# Tuning an antibody Fv against a HEAT repeat protein

The target is a HEAT repeat domain-containing protein from Desulfobacterales, possibly a single domain of it: MHRTTKNDPFGNLMDWGPVLDILGELADDGKLTKYQPGLIRILRYKGNWQLREEALKRVGEVQEPSDELILQVIDILDDDNIYYDARILAGNALVQLLKNLPDNYNHEISTAVQKVIDKHRKIPQPRFFKNALEYFHSELRQTPLFMN

The starting binder is an antibody Fv: VH: EVQLQESGPSLVKPSQTLSLTCSVTGDSVTLNLWSWIRKFPGNKLEYMGYIFFGGLTFYHPSLKSRISITRDTSKNQYYLQLNSVTTEDTATYYCARIPYDYWGQGTSVTVSS VL: DIVLTQSPATLSVTPGDSVSLSCRASQSVHNFLHWYQQKSHESPRLLIKYASTLESGIPSRFSGSGSGTDFTLSINSVETEDFGMYFCQQLKENPLTFGGGTKLEIK

This is the structural model for those sequences.
């Protein structure tokens, strides 16, 4: 059982219905940026794939994403043991998150993202996932962080 | 629960444009990948194309000059437009979510004078 | 285009028989191959994804095997609701392609 905290209001992830309700409310109100530690905990939770996917659908809305959040989403995209659908949601979330970063942001994260995408473009993939990776690559090249 | 339903005309004249709608519930057309497939008389299935995040599309090369797949995020719908149809476009048309775990029930379209 | 050749075109069996359906690809598709069932007046139903992974809700009498160019759908002890068309689909390269189908019918 996980107690709520100031930056993690989600509670016990085994009780996922209330977790989803809180996630939806915070996302609809535009308040996710304050609760990144809770989002990271949800994204790391292996006990419920549906909860992780719902978080991936909204996590791109975070306006000032931390390095830890971005790296957690990268880890999901990079994990061959995760279903392609969830990995595609992670890639789309990364595109959104990186557009929300300031122009003077640390290039080490952008290098990590590029490396993961390039790695998976070079190995056998189903066509729809390969097209997704090409889309993520194209969108990331249009962000300020990658243009320099 | 994800559900898809096709709607549109059952009869289209040659040289006209076929327009179909897929209405989606239980998922968002701005997320995931949404496809159109058709089944010809004689049970031949043909992939037509799909629409992806941000509106990017991928089409079967043989249809590229006359197909358009679009979406309306406010209605949670996506669309097929197939221009300059001939009788060879007579088929049952399906919408489906990639990787094809959810399909609509199909809509039969006849192209005839 | 990657051509998928399904055999036999028609398979007549008695309920309780075990059967195997073949799908051969004109070039390697790795394991990026799905199997579908389609009954009369219904949409296709996904049975097996990525050559061998059983889709949720599909009876365990269905199984898939193979990789590369040679793939098999097996049905252990056919039931009356299993009669219909079976299609394979490759997801390796555009255009995505389907096999011509195998009709499973009652003997």
């Amino acid at each position: 059982m996980h107690r709520t905290t100031k930056n993690d209001p989600f509670g016990n992830l085994m009780d996922w219905g209330p977790v989803l309700d809180i996630l939806g409310e915070l996302a609809d109100d535009g308040k996710l940026t304050k609760y990144q530690p809770g989002l990271i905990r949800i994204l790391r939770y292996k006990g419920n794939w549906q909860l992780r996917e719902e978080a991936l659908k909204r996590v791109g809305e975070v306006q000032e994403p931390s390095d830890e959040l971005i790296l957690q989403v990268i880890d999901i995209l990079d994990d061959d043991n995760i279903y392609y659908d969830a990995r595609i949601l992670a890639g789309n979330a990364l595109v959104q998150l990186l557009k929300n970063l300031p122009d003077n942001y640390n290039h080490e994260i952008s290098t990590a993202v590029q490396k993961v995408i390039d790695k998976h473009r070079k190995i056998p993939q189903p066509r729809f996932f390969k097209n997704a990776l090409e889309y993520f690559h194209s969108e990331l090249r249009q962000t300020p962080l990658f243009m320099n | 629960e994800v559900q898809l339903q096709e709607s549109g005309p059952s009869l289209v004249k040659p040289s006209q444009t076929l327009s179909l709608t897929c209405s989606v519930t239980g998922d968002s057309v701005t997320l995931n990948l949404w496809s159109w497939i058709r089944k010809f008389p004689g049970n031949k299935l043909e992939y037509m194309g799909y629409i992806f995040f941000g509106g990017l599309t991928f089409y079967h090369p043989s249809l590229k000059s006359r197909i358009s797949i679009t979406r309306d995020t406010s209605k949670n719908q996506y669309y097929l437009q197939l221009n300059s149809v001939t009788t060879e476009d007579t088929a049952t048309y399906y919408c489906a979510r990639i990787p094809y775990d959810y399909w609509g029930q199909g809509t039969s379209v006849t192209v005839s004078s | 285009d990657i051509v998928l050749t399904q055999s036999p075109a028609t398979l007549s069996v008695t309920p309780g028989d075990s059967v195997s359906l073949s799908c051969r690809a004109s070039q390697s598709v790795h394991n990026f191959l799905h199997w579908y069932q389609q009954k009369s007046h219904e949409s296709p139903r996904l049975l097996i994804k990525y050559a061998s992974t059983l889709e949720s809700g599909i009876p365990s009498r269905f199984s898939g095997s193979g990789s590369g160019t040679d793939f098999t759908l097996s049905i252990n002890s056919v039931e009356t609701e299993d009669f219909g068309m079976y299609f394979c689909q490759q997801l390796k390269e555009n255009p995505l392609t389907f096999g011509g189908g195998t009709k499973l019918e009652i003997k």

Residues are numbered sequentially along each chain, not by an antibody scheme. Nothing here has been measured: all structures and effects on binding are a model's predictions.

The site combines helical surface with a target loop, Pro124 to Pro126. Target Phe128 is surrounded by heavy-chain Leu33, Ile98 and Pro99 and light-chain Leu91. CDR-H2 covers target Ile88, Asn131 and Tyr135, while CDR-L1 meets the loop and CDR-L3 meets target Arg127.

Each variant is built on and compared with the baseline, the best design so far.

## 1. Light-chain L91Y

Against the target, the L91Y form is predicted to perform far worse than the baseline. Light-chain Leu91 rests against target Phe128, and its backbone hydrogen-bonds to that of target Arg127. The variant cannot be placed reliably, so its contacts are unknown, but a bulky ring may crowd this spot. Leucine stays.

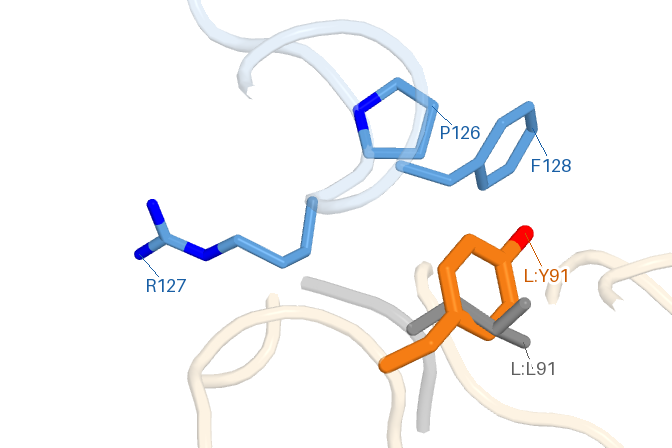
Light-chain L91Y, with the old side chain gray, the new one orange, and target Pro126, Arg127 and Phe128 blue. In every panel, a dashed line is a polar contact in that particular model; the description keeps to bonds found in a majority of the models.

## 2. Heavy-chain Y50L and P99I, light-chain N94Y

Under these mutations, modelled binding is far worse. In the baseline, heavy-chain Tyr50 hydrogen-bonds to target Asn131, heavy-chain Pro99 touches target Phe128, and light-chain Asn94 lies against target Arg127. Leucine lacks tyrosine's hydroxyl, and replacing proline could loosen CDR-H3. With no dependable structure and several changes at once, none can be singled out, and all are dropped.

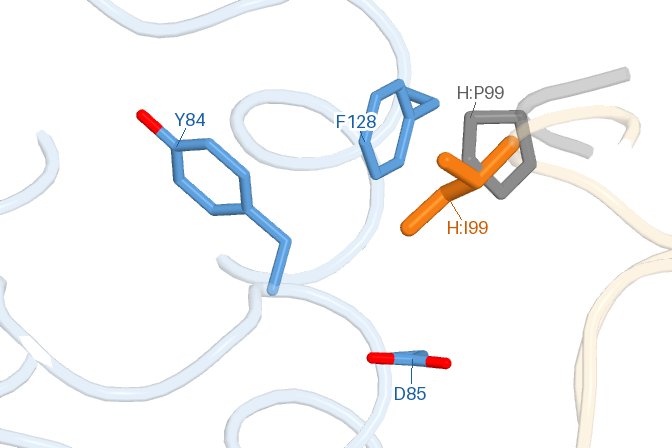
Heavy-chain P99I beside target Tyr84, Asp85 and Phe128.

## 3. Heavy-chain Y50W and F53W, light-chain L91F

From what the model says, this combination likely diminishes binding greatly. It enlarges heavy-chain Tyr50 at target Asn131, light-chain Leu91 at target Phe128, and heavy-chain Phe53, which lies across target Ile88, Asn92, Tyr135 and Phe136. Overcrowding is plausible, but no trustworthy arrangement emerges to show where. The baseline stands.

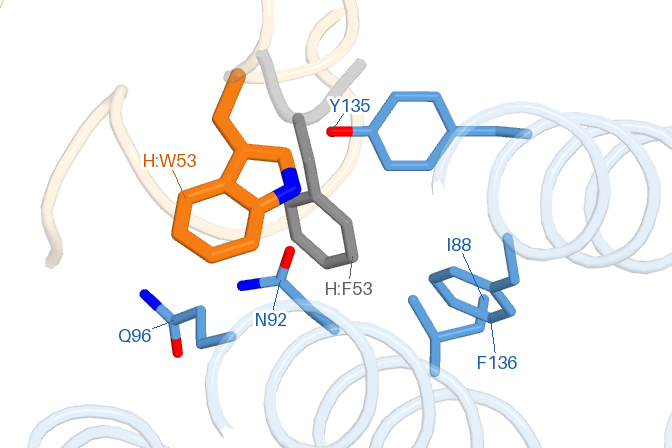
Heavy-chain F53W, laid onto the earlier design's pose, with target Ile88, Asn92, Tyr135 and Phe136.

## 4. Light-chain L91K

The computed verdict on L91K is strongly detrimental. Lysine brings a positive charge to where leucine meets target Phe128, next to the positive target Arg127. The variant's placement is uncertain, but together with L91Y it suggests that this position needs a nonpolar side chain of moderate size. The mutation is discarded.

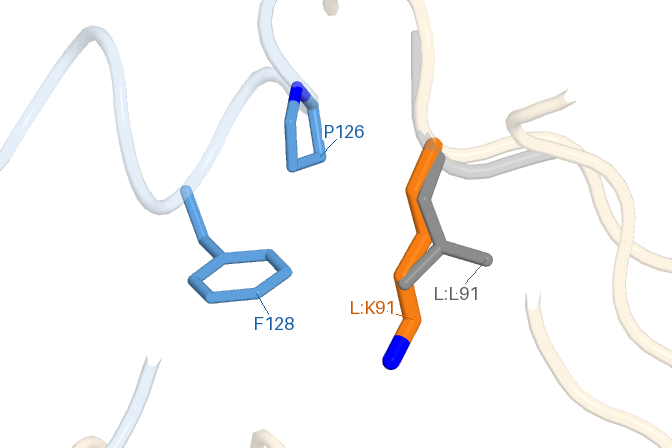
Light-chain L91K, laid onto the earlier design's pose, with target Pro126 and Phe128.

## 5. Light-chain K92L

The predicted binding outlook for K92L is likely positive. Lys92 in CDR-L3 only grazes target Gln125, Pro126 and Arg127, and leucine likewise just brushes Gln125 and Arg127. Removing a positive charge near the arginine may matter more than packing. Farther away, heavy-chain Asp27 gains a salt bridge to target Lys57, and heavy-chain Pro99 reaches target Asp85. K92L enters the baseline.

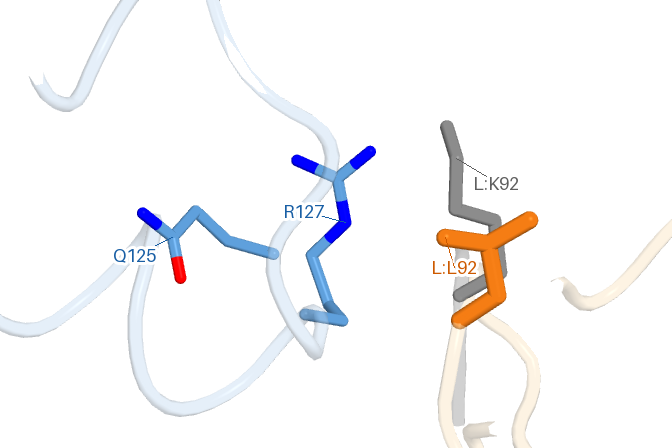
Light-chain K92L beside target Gln125 and Arg127.

## 6. Light-chain L91N

For the L91N variant, the interface is expected to bind worse. Asparagine keeps the backbone hydrogen bond to target Arg127 but loses the contact with target Phe128. Since it is close to leucine in size, the likely lesson is that hydrophobic packing itself matters here. Leucine is retained.

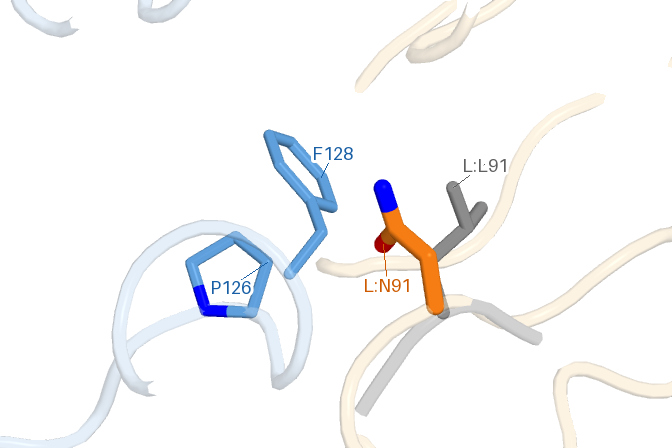
Light-chain L91N beside target Pro126 and Phe128.

## 7. Light-chain F32S

Against the target, the F32S form performs far worse than the baseline in the model. Phe32 in CDR-L1 covers target Pro124, Gln125 and Pro126, and aromatic rings generally stack well on prolines. The variant yields no credible complex, perhaps because serine offers the loop so little surface. Phenylalanine stays.

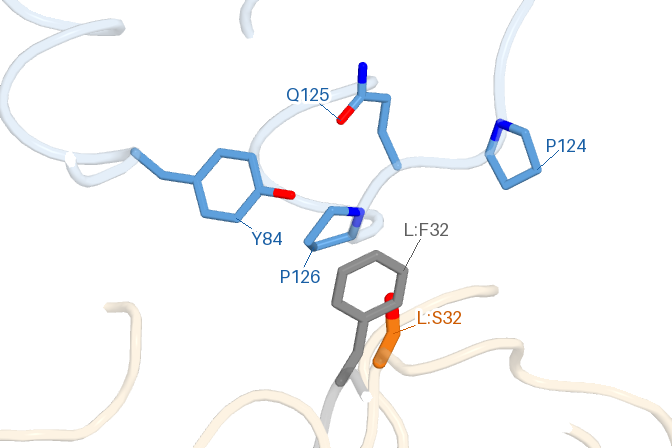
Light-chain F32S with target Tyr84, Pro124, Gln125 and Pro126.

## 8. Light-chain N94D

Under N94D, predicted binding is better. Both asparagine and aspartate at this CDR-L3 position lie against target Arg127. No salt bridge appears, and heavy-chain Pro99 loses touch with target Asp85, so the contacts alone do not explain the gain. Longer-range attraction between the new negative charge and the arginine may. N94D joins K92L in the baseline.

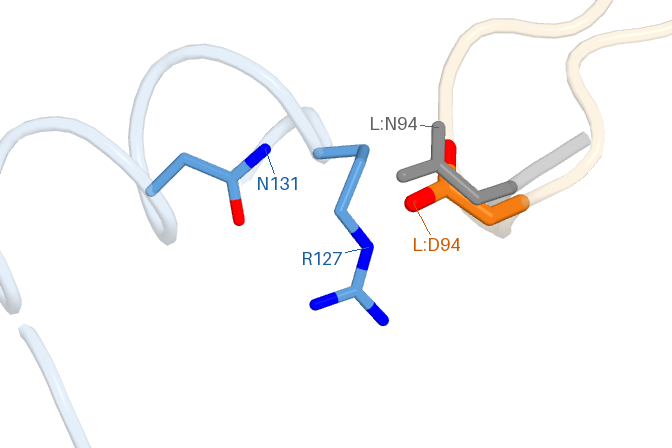
Light-chain N94D beside target Arg127 and Asn131.

## 9. Heavy-chain L33F

From what the model says, L33F likely has little effect on binding. In the current baseline, Leu33 of CDR-H1 touches target Ile88, while phenylalanine also reaches target Phe128 and Ala132. Broader contact need not mean a better design, possibly because fitting the ring has its own cost. The mutation is not kept.

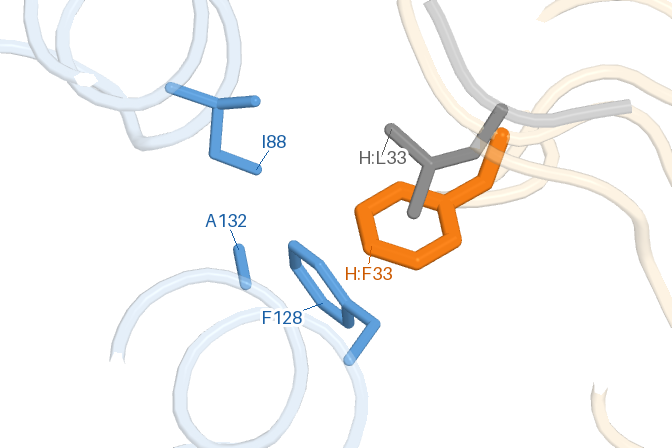
Heavy-chain L33F with target Ile88, Phe128 and Ala132.

## 10. Heavy-chain F58Q

The computed verdict on F58Q is inconsequential. Glutamine in CDR-H2 rests on target Asn131 as phenylalanine does, suggesting that this polar partner needs no aromatic ring here. Heavy-chain Leu31 also picks up target Leu89, and light-chain Glu93 forms a salt bridge with target Arg127, without net benefit. The baseline is unchanged.

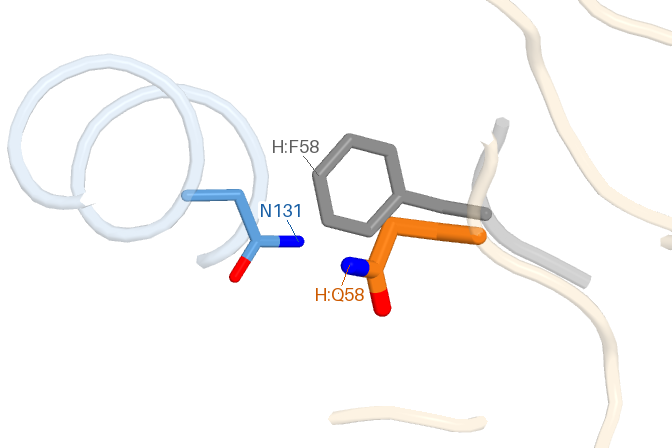
Heavy-chain F58Q beside target Asn131.

## 11. Heavy-chain D27Y

The modelled binding outlook for D27Y is likely neutral. This CDR-H1 position trades a salt bridge with target Lys57 for packing against it, and the two may be of similar worth. Again, heavy-chain Leu31 meets target Leu89 and light-chain Glu93 pairs with target Arg127. Aspartate remains.

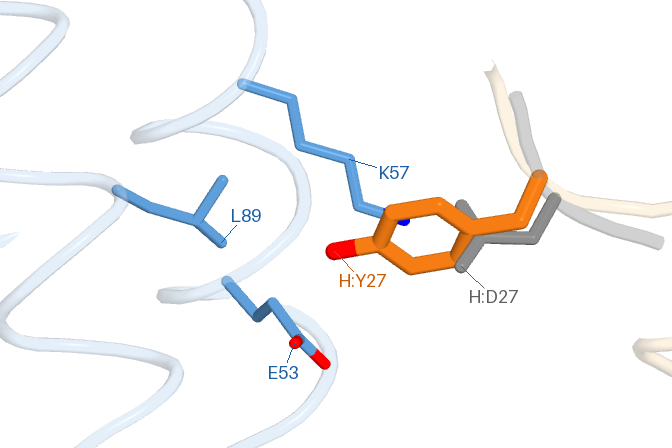
Heavy-chain D27Y with target Glu53, Lys57 and Leu89.

## 12. Light-chain F32Y, Y50H and L96F

For this variant, the interface is predicted to bind far worse. Light-chain residue 32 leaves the target's proline loop for Tyr84 and Phe128, and light-chain residue 50 shifts from target Tyr84 to Tyr83. Light-chain residue 96, which only skimmed target Arg127, now meets Phe128.

Light-chain Leu92 gains a backbone hydrogen bond to target Arg127, but heavy-chain Pro99 loses target Phe128. These seemingly mild mutations appear to reseat the binder, though their separate roles are unknown. None is kept.

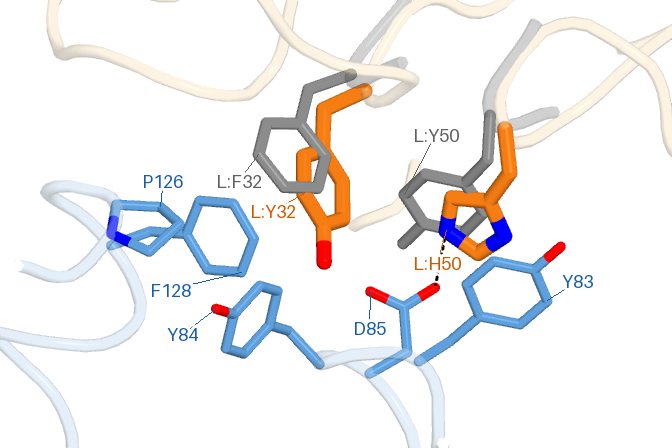
Light-chain F32Y and Y50H, with the old binder laid onto the new pose, near target Tyr83, Tyr84, Pro126 and Phe128.

## 13. Heavy-chain Y50R

Against the target, the Y50R form is computed to perform worse than the baseline. Arginine in CDR-H2 hydrogen-bonds to target Asn131, as tyrosine does. Packing on that asparagine passes from heavy-chain Phe58 to Phe52, and light-chain Glu93 bridges to target Arg127. Keeping the hydrogen bond seems insufficient: the cost may be the lost ring, or a positive charge near target Arg127. Tyrosine stays.

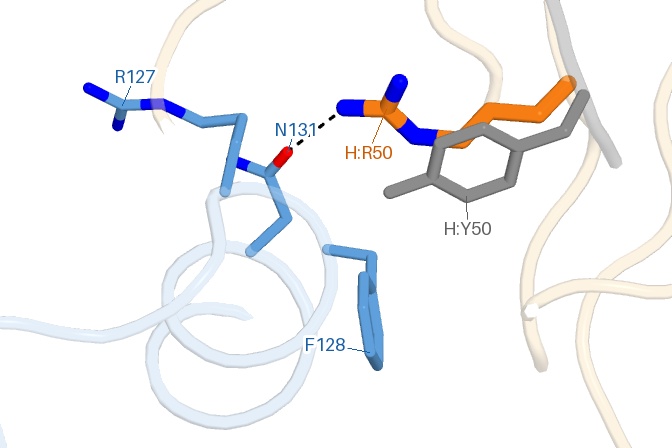
Heavy-chain Y50R with target Arg127, Phe128 and Asn131.

## 14. Heavy-chain F53T

Under F53T, predicted binding is essentially unaffected. Threonine in CDR-H2 gives up the ring's contacts with target Ile88, Tyr135 and Phe136, but stays against target Asn92 and adds a hydrogen bond to it. That polar interaction may offset the lost packing. The baseline keeps phenylalanine.

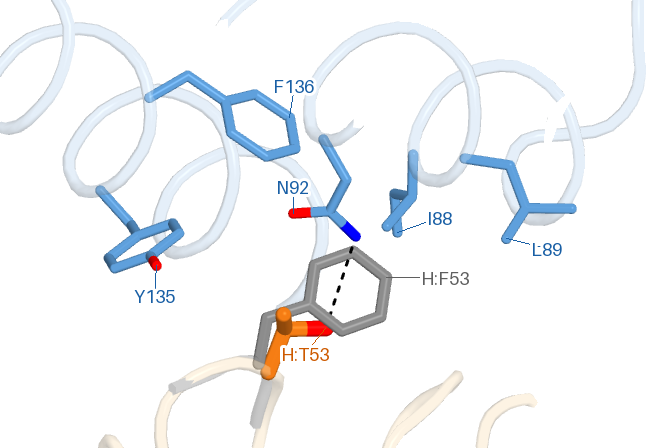
Heavy-chain F53T with target Ile88, Asn92, Tyr135 and Phe136.

## 15. Heavy-chain N32R and F52N, light-chain E93D

From what the model says, this combination likely enhances binding. Heavy-chain Asn32 hardly reaches target Leu89, whereas arginine forms a salt bridge with target Glu53, despite sitting near the like-charged target Lys57. Light-chain Asp93 turns glutamate's glancing contact with target Arg127 into a salt bridge. Heavy-chain Phe52 lies on target Ile88, Ala132 and Tyr135, while asparagine merely brushes Tyr135.

Elsewhere, heavy-chain Arg97 gains a salt bridge to target Asp85, heavy-chain Leu33 moves from target Ile88 to Phe128, and heavy-chain Leu56 loses target Tyr135. Charge pairing may outweigh the lost packing, but no single mutation can be credited. All three are carried forward.

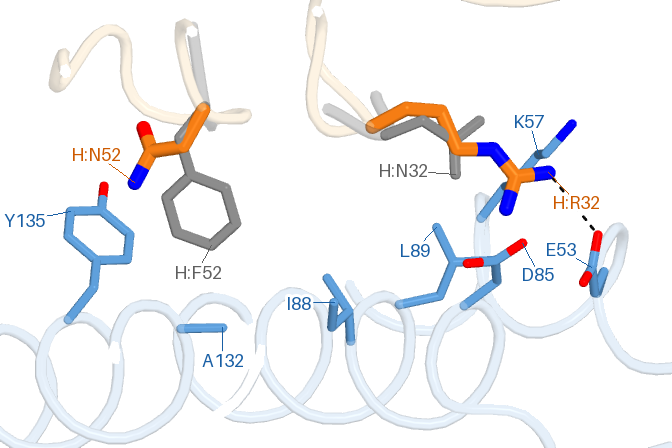
Heavy-chain F52N and N32R with target Glu53, Lys57, Asp85, Ile88 and Tyr135.

## The resulting design

The best design carries heavy-chain N32R and F52N with light-chain K92L, E93D and N94D. It is predicted to bind far better than the start, and its interface is modelled with confidence.

Final sequence: VH: EVQLQESGPSLVKPSQTLSLTCSVTGDSVTLRLWSWIRKFPGNKLEYMGYINFGGLTFYHPSLKSRISITRDTSKNQYYLQLNSVTTEDTATYYCARIPYDYWGQGTSVTVSS VL: DIVLTQSPATLSVTPGDSVSLSCRASQSVHNFLHWYQQKSHESPRLLIKYASTLESGIPSRFSGSGSGTDFTLSINSVETEDFGMYFCQQLLDDPLTFGGGTKLEIK

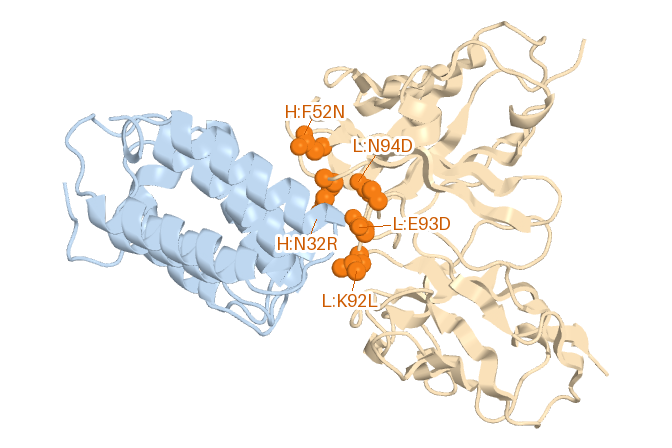
The final complex, with the target pale blue, the binder pale orange, and side chains that differ from the start as orange spheres.

## What this target wants from a binder

The predictions favor a snug nonpolar setting for target Phe128, supplied by light-chain Leu91 and heavy-chain Leu33, Ile98 and Pro99. They also favor keeping light-chain Phe32 on the target's proline loop and heavy-chain Tyr50 at target Asn131.

Around that core, they favor complementary charge. Near target Arg127, this means uncharged light-chain Leu92 and acidic light-chain Asp94. Light-chain Asp93 at the same arginine and heavy-chain Arg32 at target Glu53 fit the pattern, though they are supported only as part of a combination. Heavy-chain positions 27, 33, 53 and 58 each tolerate the single mutation tried, without clear gain.

The predictions argue against aromatic, polar or positive replacements for light-chain Leu91, a small polar residue in place of light-chain Phe32, and positive charge close to target Arg127.